Nanobody mutations against a DUF1772-domain-containing protein

The target was a DUF1772-domain-containing protein from Dothideomycetidae.

Target sequence: MDSTRISQLLAIPGAFFLGSYNATFSQNVMPHLYSLSPSEVTPIFEKIYHRGAATILPIASIAIAANGYLSYESDTTKRRLYGTAAVLMVATLPLTQIVMGPGINRLIEISKDASLRSKTGTEAEVVKLLKSWVTFNSLRASLHLTAGMLSLYAALS

Starting nanobody, numbered sequentially rather than by an antibody scheme: EVQLVESGGGLVQPGGSLRLSCAASGRAFFVYAMAWYRQAPGKGRELVAGISAFGFTNYADSVKGRFTISRDNAKNTLYLQMNSLRPEDTAVYYCAARLFWFFGPPLSPDSRSFYWGQGTLVTVSS

Backbone model:
Amino acid sequence: MDSTRISQLLAIPGAFFLGSYNATFSQNVMPHLYSLSPSEVTPIFEKIYHRGAATILPIASIAIAANGYLSYESDTTKRRLYGTAAVLMVATLPLTQIVMGPGINRLIEISKDASLRSKTGTEAEVVKLLKSWVTFNSLRASLHLTAGMLSLYAALS
Amino acid sequence: EVQLVESGGGLVQPGGSLRLSCAASGRAFFVYAMAWYRQAPGKGRELVAGISAFGFTNYADSVKGRFTISRDNAKNTLYLQMNSLRPEDTAVYYCAARLFWFFGPPLSPDSRSFYWGQGTLVTVSS
């Protein structure tokens, strides 16, 4: 219909989808993998992360742009709500690159090197990295869900 | 994971030009930061040029103004245009890719976490 309605339909369902997508991995996927050996889990993690990135980035980009447009065209309170939603979703990118990146890269390194996968101590290291990933991925999920709630509240007001 | 295949290397005279290509297979090329590295005989790999997932570029000082990195996300291809080639540019050139680099020029990366191609030889000689 009009550009406002189209942008709301992109921003709001997009944010809730991304929040639920991330939350599912932290709540109901990765904890089941802690008991697997490094040889079993690190290749699985690499595949999950590649497909996850391919899913998340297009949807996040669209939802961020839609929230930015809604903020620009709105006044006063709605401008702040949509703008904050956009900022929260953008914040997931430096969270991923700076905070989560080193652990992700270490897991990928282990997945590529058979001698690392069999080395004493690697099993404990992998579990620690996965648990850390679960914690920060839960924060990513919370950022997306909060953004969706702000945008929805603005749209319903 | 991504698979990378370099092409376009060869023999060229000093002052000449050459264009390297790196074809990436697999989905979601657009989420990768990409880079060109080179390795001369008896030396370690060094960064030549990088381009982030969002298009931010950086260059080694030795190639600034002569080399241009670019990407075509529709063709899943990374390019390196090399002009004003010098004998010291002689090396095997490698294409590299990593996730999780969205902003700013690529940092000096931990090469152990990269996906690498097999390399293409560039020889600059009269």

No experiment stands behind these structures or binding outcomes; all are predictions.

1. Benchmarked against the starting design, the R112K variant ranked about equally for predicted binding. The CDR3 arginine had formed a salt bridge with target E109, whereas the lysine only rested against it. An unfavorable approach of binder D110 to E109 also disappeared, perhaps offsetting the loss. The starting design remained the running best.

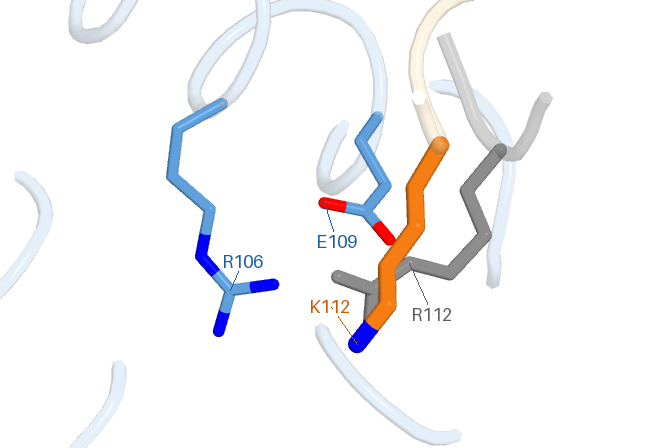
R112K, with the old side chain in gray, the new one in orange, and target R106 and E109 in blue. These views use one predicted model apiece and draw its polar contacts as dashes; only those that persist from model to model count as bonds in the text.

2. The F54Q variant's predicted grip on the target was far looser than before. The CDR2 phenylalanine had leaned on target L93, a hydrophobic contact that a polar amide would probably replace poorly. The variant could not be placed reliably, so its contacts were unknown.

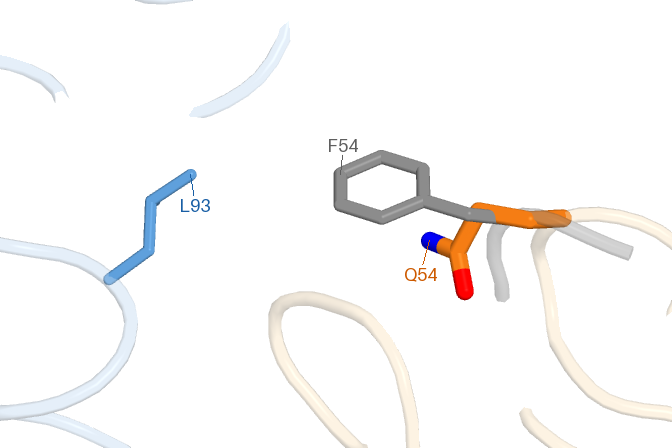
F54Q beside target L93.

3. What F30Y with R112K did to predicted binding was improve it. In CDR1, Y30 kept the ring's contact with target P58, added one with A54, and hydrogen-bonded to the A54 backbone. Binder K112 now formed a salt bridge with target E109, and binder F114 settled against the same helix. Since R112K alone had been neutral, the tyrosine was the likelier contributor, though it was not tested separately. Both mutations were carried forward.

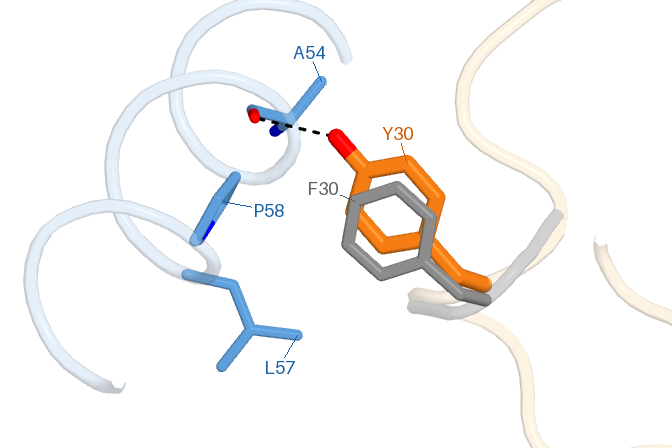
F30Y with target A54, L57 and P58.

4. Computed against the running best, F103L with Y115V came out strongly negative for binding. In CDR3, F103 had covered target L93 and P94, while Y115 had hydrogen-bonded to target E46 and lain against target K112. Both replacements removed a ring, and valine could not supply that hydrogen bond. No dependable pose emerged, and either mutation could have been responsible.

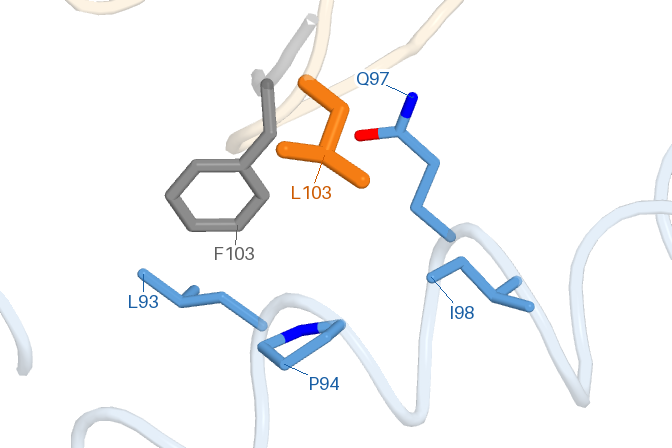
F103L with target L93, P94, Q97 and I98.

5. Applied to this binder, F114R was predicted to be highly detrimental to binding. The CDR3 phenylalanine had lain along target N105, I108, E109 and K112. Arginine might have paired with E109, but it also brought positive charge toward the target's lysine and removed a flat packing surface. With the variant's placement uncertain, these explanations remained tentative.

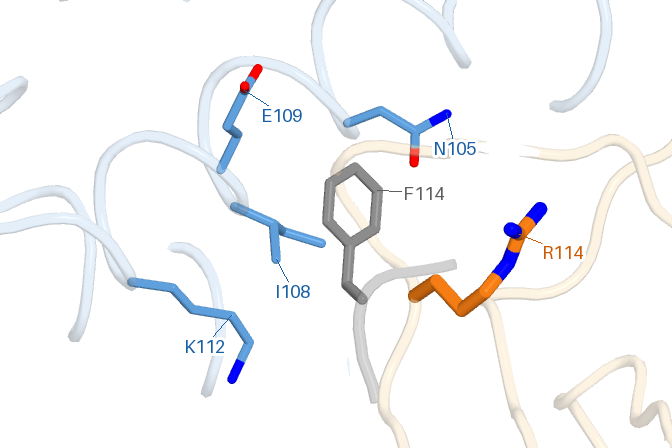
F114R laid onto the earlier design's pose, with target N105, I108, E109 and K112.

6. Set against the running best, the variant with A28P, R98I and F102Y ranked higher for predicted binding. P28 kept CDR1's contact with target A54, and neighboring binder R27 gained a salt bridge to target E46 and a hydrogen bond to H50. In CDR3, R98 had only grazed target N105, and I98 made no lasting contact. Y102 lay against target L93 and T96 where phenylalanine had met L57, keeping the backbone hydrogen bond to Q97. Binder F114 lost some packing. No mutation could be credited individually, and all three were carried forward.

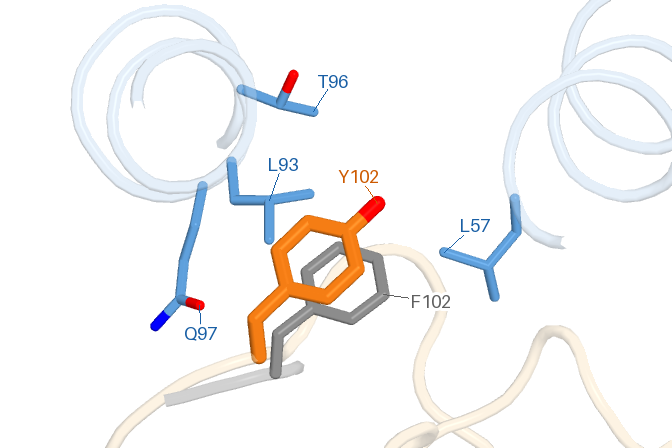
F102Y among target L57, L93, T96 and Q97.

7. The F100A variant's modelled grip was tighter than before. This CDR3 ring had pressed against target Y49, T96 and I104, whereas alanine merely brushed the surface. However, binder V31 and Y102 both gained contact with target L57, as binder F54 lost it. Removing the bulk may have let the surrounding loops seat better. F100A joined the running best.

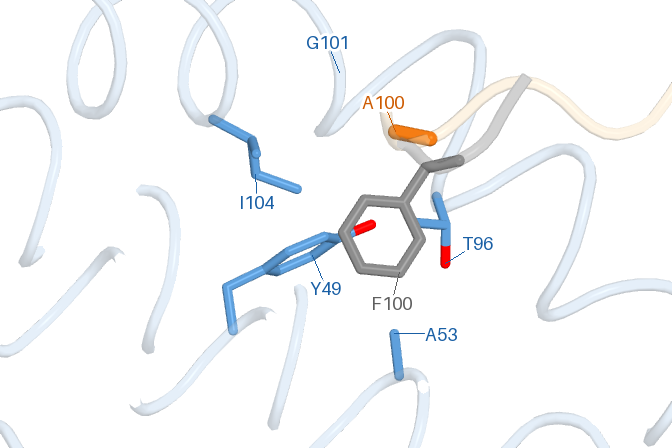
F100A with target Y49, A53, T96, G101 and I104.

8. The effect of F54H on predicted binding was to reduce it. Phenylalanine's contact with target L93 disappeared, and histidine found no consistent partner. Together with the glutamine result, this suggested that CDR2 needed a hydrophobic side chain here, and that a smaller, more polar ring would not do.

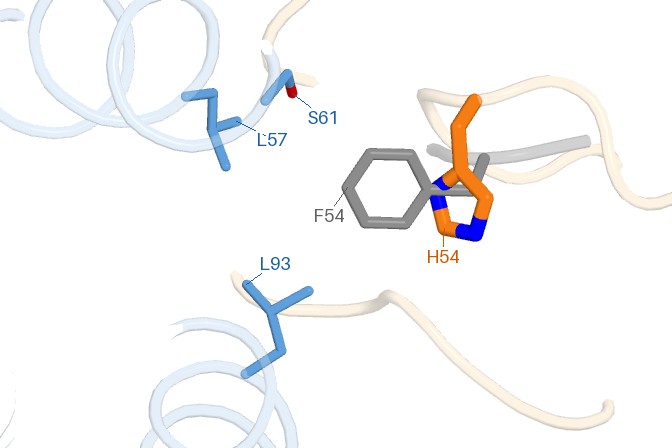
F54H with target L57, S61 and L93.

9. The computed outcome for R27K, W101H and F103W together was negative for binding. In CDR1, K27 still touched target H50 but lost arginine's hydrogen bond to it and the salt bridge to E46. In CDR3, H101 only skimmed target Q97, where tryptophan had packed. W103 extended its side-chain contacts from target L93 to P94 and Q97. The losses at binder positions 27 and 101 offered a plausible explanation, though neither was isolated.

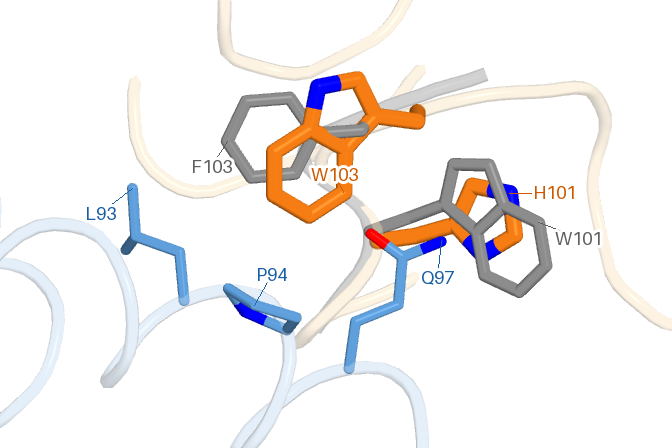
F103W and W101H with target L93, P94 and Q97.

10. Introduced into the running best, S113L was predicted to harm binding severely. The CDR3 serine had nestled against target N105 and hydrogen-bonded to it, with a backbone hydrogen bond to target K112 as well. The variant had no trustworthy pose, but losing the hydroxyl and adding bulk in a close polar spot were both possible causes.

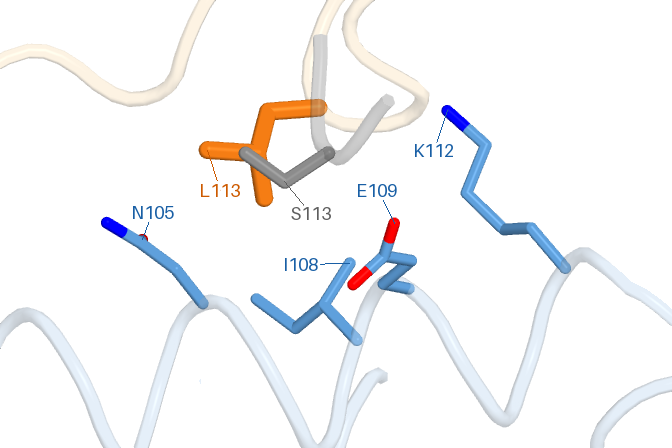
S113L with target N105, I108, E109 and K112.

11. Compared with the running best, the A53I variant ranked higher for predicted binding. Neither alanine nor isoleucine at this CDR2 position held a steady contact with the target, so the contacts did not explain the gain. The larger side chain might have supported the loop carrying binder F54. A53I was carried forward.

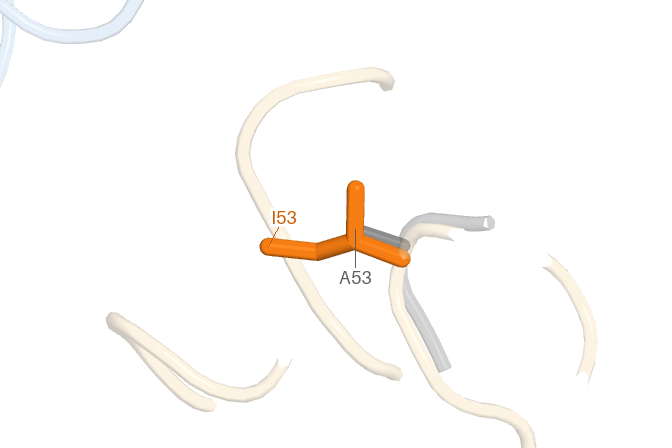
Binder mutation A53I, with no target residue close enough to draw.

12. With Y102F, F103W and D110L, the predicted grip was much looser than before. Within CDR3, F102 lost tyrosine's packing against target Q97, W103 added contact with target P94, and L110 removed the charge repulsion with target E109 without finding a partner. Binder R27 also lost its hydrogen bond to target H50. F103W had now appeared in two unfavorable combinations, but its own effect remained unresolved.

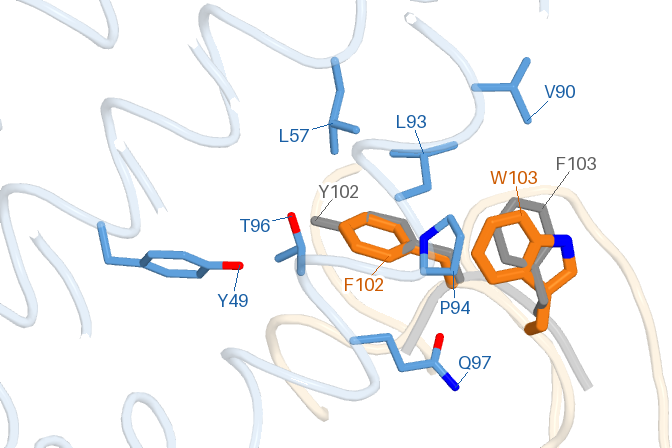
Y102F and F103W with target Y49, L57, V90, L93, P94, T96 and Q97.

13. What L99W with F114W did to computed binding was weaken it. In CDR3, W99 retained leucine's contacts with target Y49, H50 and I108 and reached I104 too, while W114 preserved the backbone hydrogen bond to target K112. No lost contact accounted for the decline, although the larger rings may have been harder to accommodate.

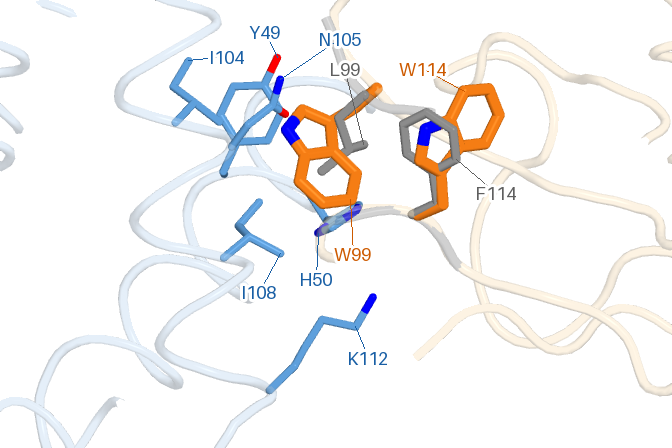
L99W and F114W with target Y49, H50, I104, N105, I108 and K112.

14. Computed against the running best, Y102W was strongly negative for binding. Tryptophan kept tyrosine's contacts with target L57, L93, T96 and Q97 and even added a hydrogen bond to the L93 backbone. Elsewhere, binder R27 lost its hydrogen bond to target H50. A larger ring between the target's helices may have shifted the binder, but the contacts hardly explained so large a drop.

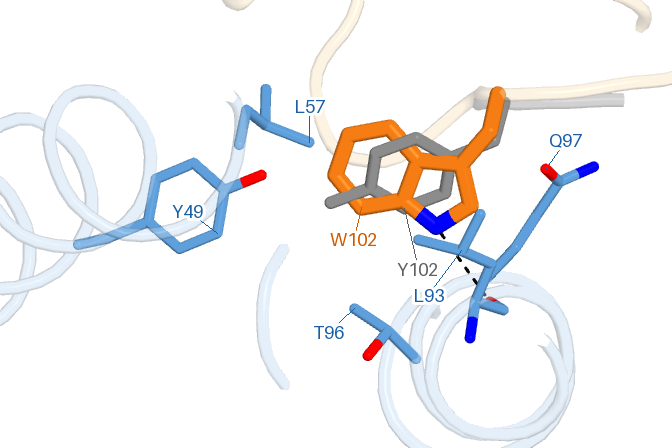
Y102W among target Y49, L57, L93, T96 and Q97.

15. Applied together, V31F and W101S were predicted to be very damaging to binding. In CDR1, valine had fitted against target A53, A54 and L57; phenylalanine lost L57, and binder P28 came away from A54. In CDR3, serine scarcely reached target Q97, where tryptophan had rested, and binder L99 lost target I108. Crowding at one site, lost coverage at the other, or both could have been responsible.

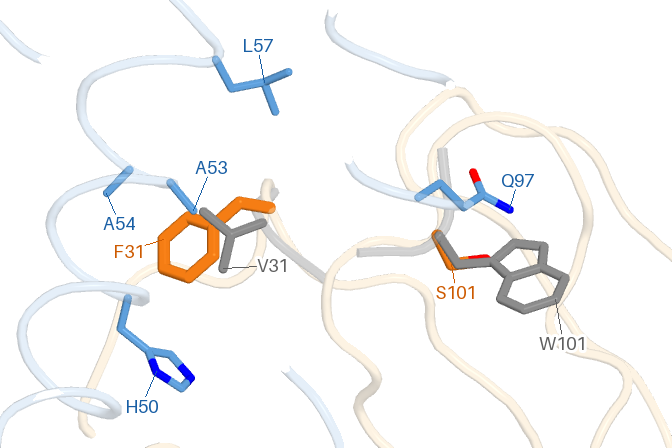
V31F and W101S with target H50, A53, A54, L57 and Q97.

16. Benchmarked against the running best, the P28M variant ranked lower for predicted binding. Methionine touched target A54 just as proline had, and the differences appeared over in CDR3. Binder S113 lost its hydrogen bond to target N105 and binder K112 left target E109, although binder F114 gained packing. Proline's rigidity may have helped set CDR1, and with it the binder's orientation.

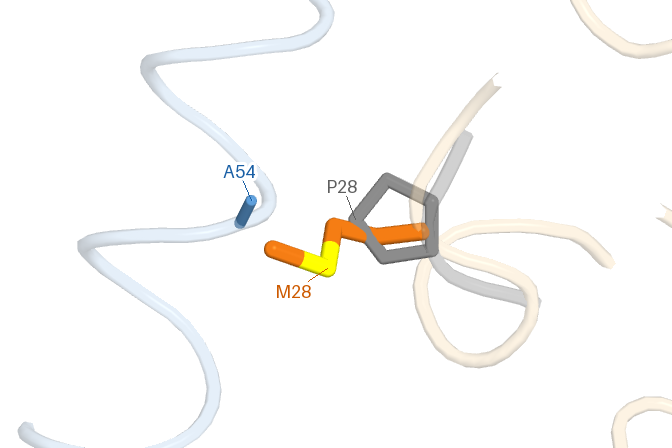
P28M beside target A54.

17. With Y30M and Y32Q, the expected grip was far looser than before. Both CDR1 tyrosines had combined packing with a hydrogen bond, Y30 at target A54 and P58, and Y32 at target H50. Methionine lacked the hydroxyl, and glutamine lacked the ring and its reach. The variant could not be positioned with confidence, and the two effects could not be separated.

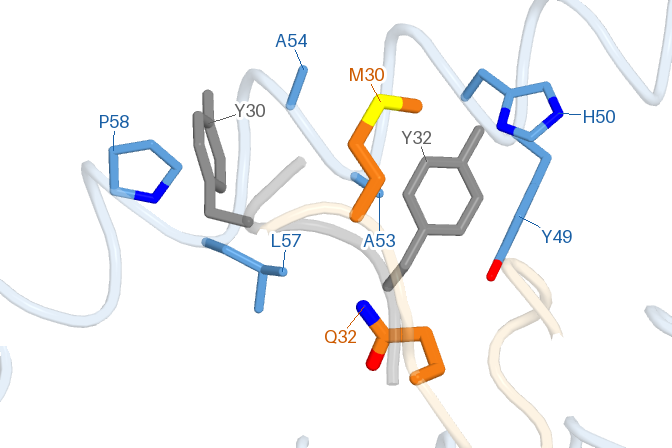
Y30M and Y32Q with target Y49, H50, A53, A54, L57 and P58.

The overall best was the design from trial 11, carrying A28P, F30Y, A53I, R98I, F100A, F102Y and R112K. It ranked far above the start for predicted binding, with a confidently modelled interface.

Final sequence: EVQLVESGGGLVQPGGSLRLSCAASGRPFYVYAMAWYRQAPGKGRELVAGISIFGFTNYADSVKGRFTISRDNAKNTLYLQMNSLRPEDTAVYYCAAILAWYFGPPLSPDSKSFYWGQGTLVTVSS

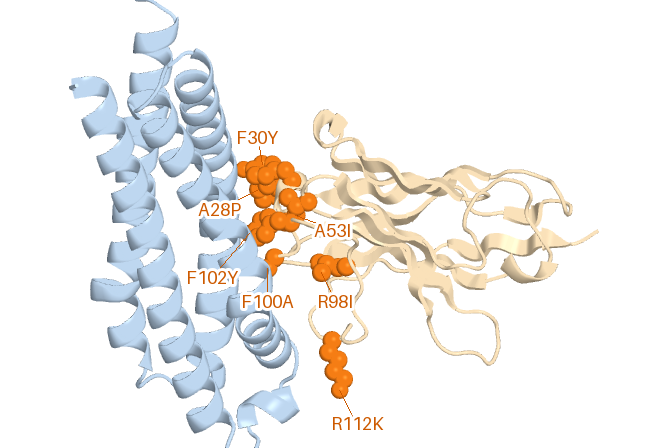
The whole final complex, with the target in pale blue, the binder in pale orange, and side chains that differ from the start as orange spheres.

Along the target's helical stretch from E46 to P58, the predictions favored a CDR1 that combined compact packing with hydrogen bonds. That meant arginine at binder position 27 for target E46 and H50, proline at 28 and valine at 31 against the target's alanines, and tyrosines at 30 and 32. Binder Y115 joined this patch from CDR3.

Around target L93 and Q97, they favored hydrophobic and aromatic side chains: phenylalanine at binder position 54, tyrosine rather than tryptophan at 102, and W101 and F103, whose replacements were tested only in combinations. Alanine was preferred at binder position 100 and isoleucine at 53, despite little or no direct contact. Toward target N105 to K112, the favored binder kept L99, a small hydrogen-bonding serine at 113 and phenylalanine at 114, with either arginine or lysine at 112.

The predictions argued against polar replacements at binder position 54, methionine at 28, leucine at 113 and arginine at 114. They also gave no support to enlarging side chains simply to touch more of this target, since every variant that introduced a tryptophan ranked lower, while removing the ring at 100 improved predicted binding.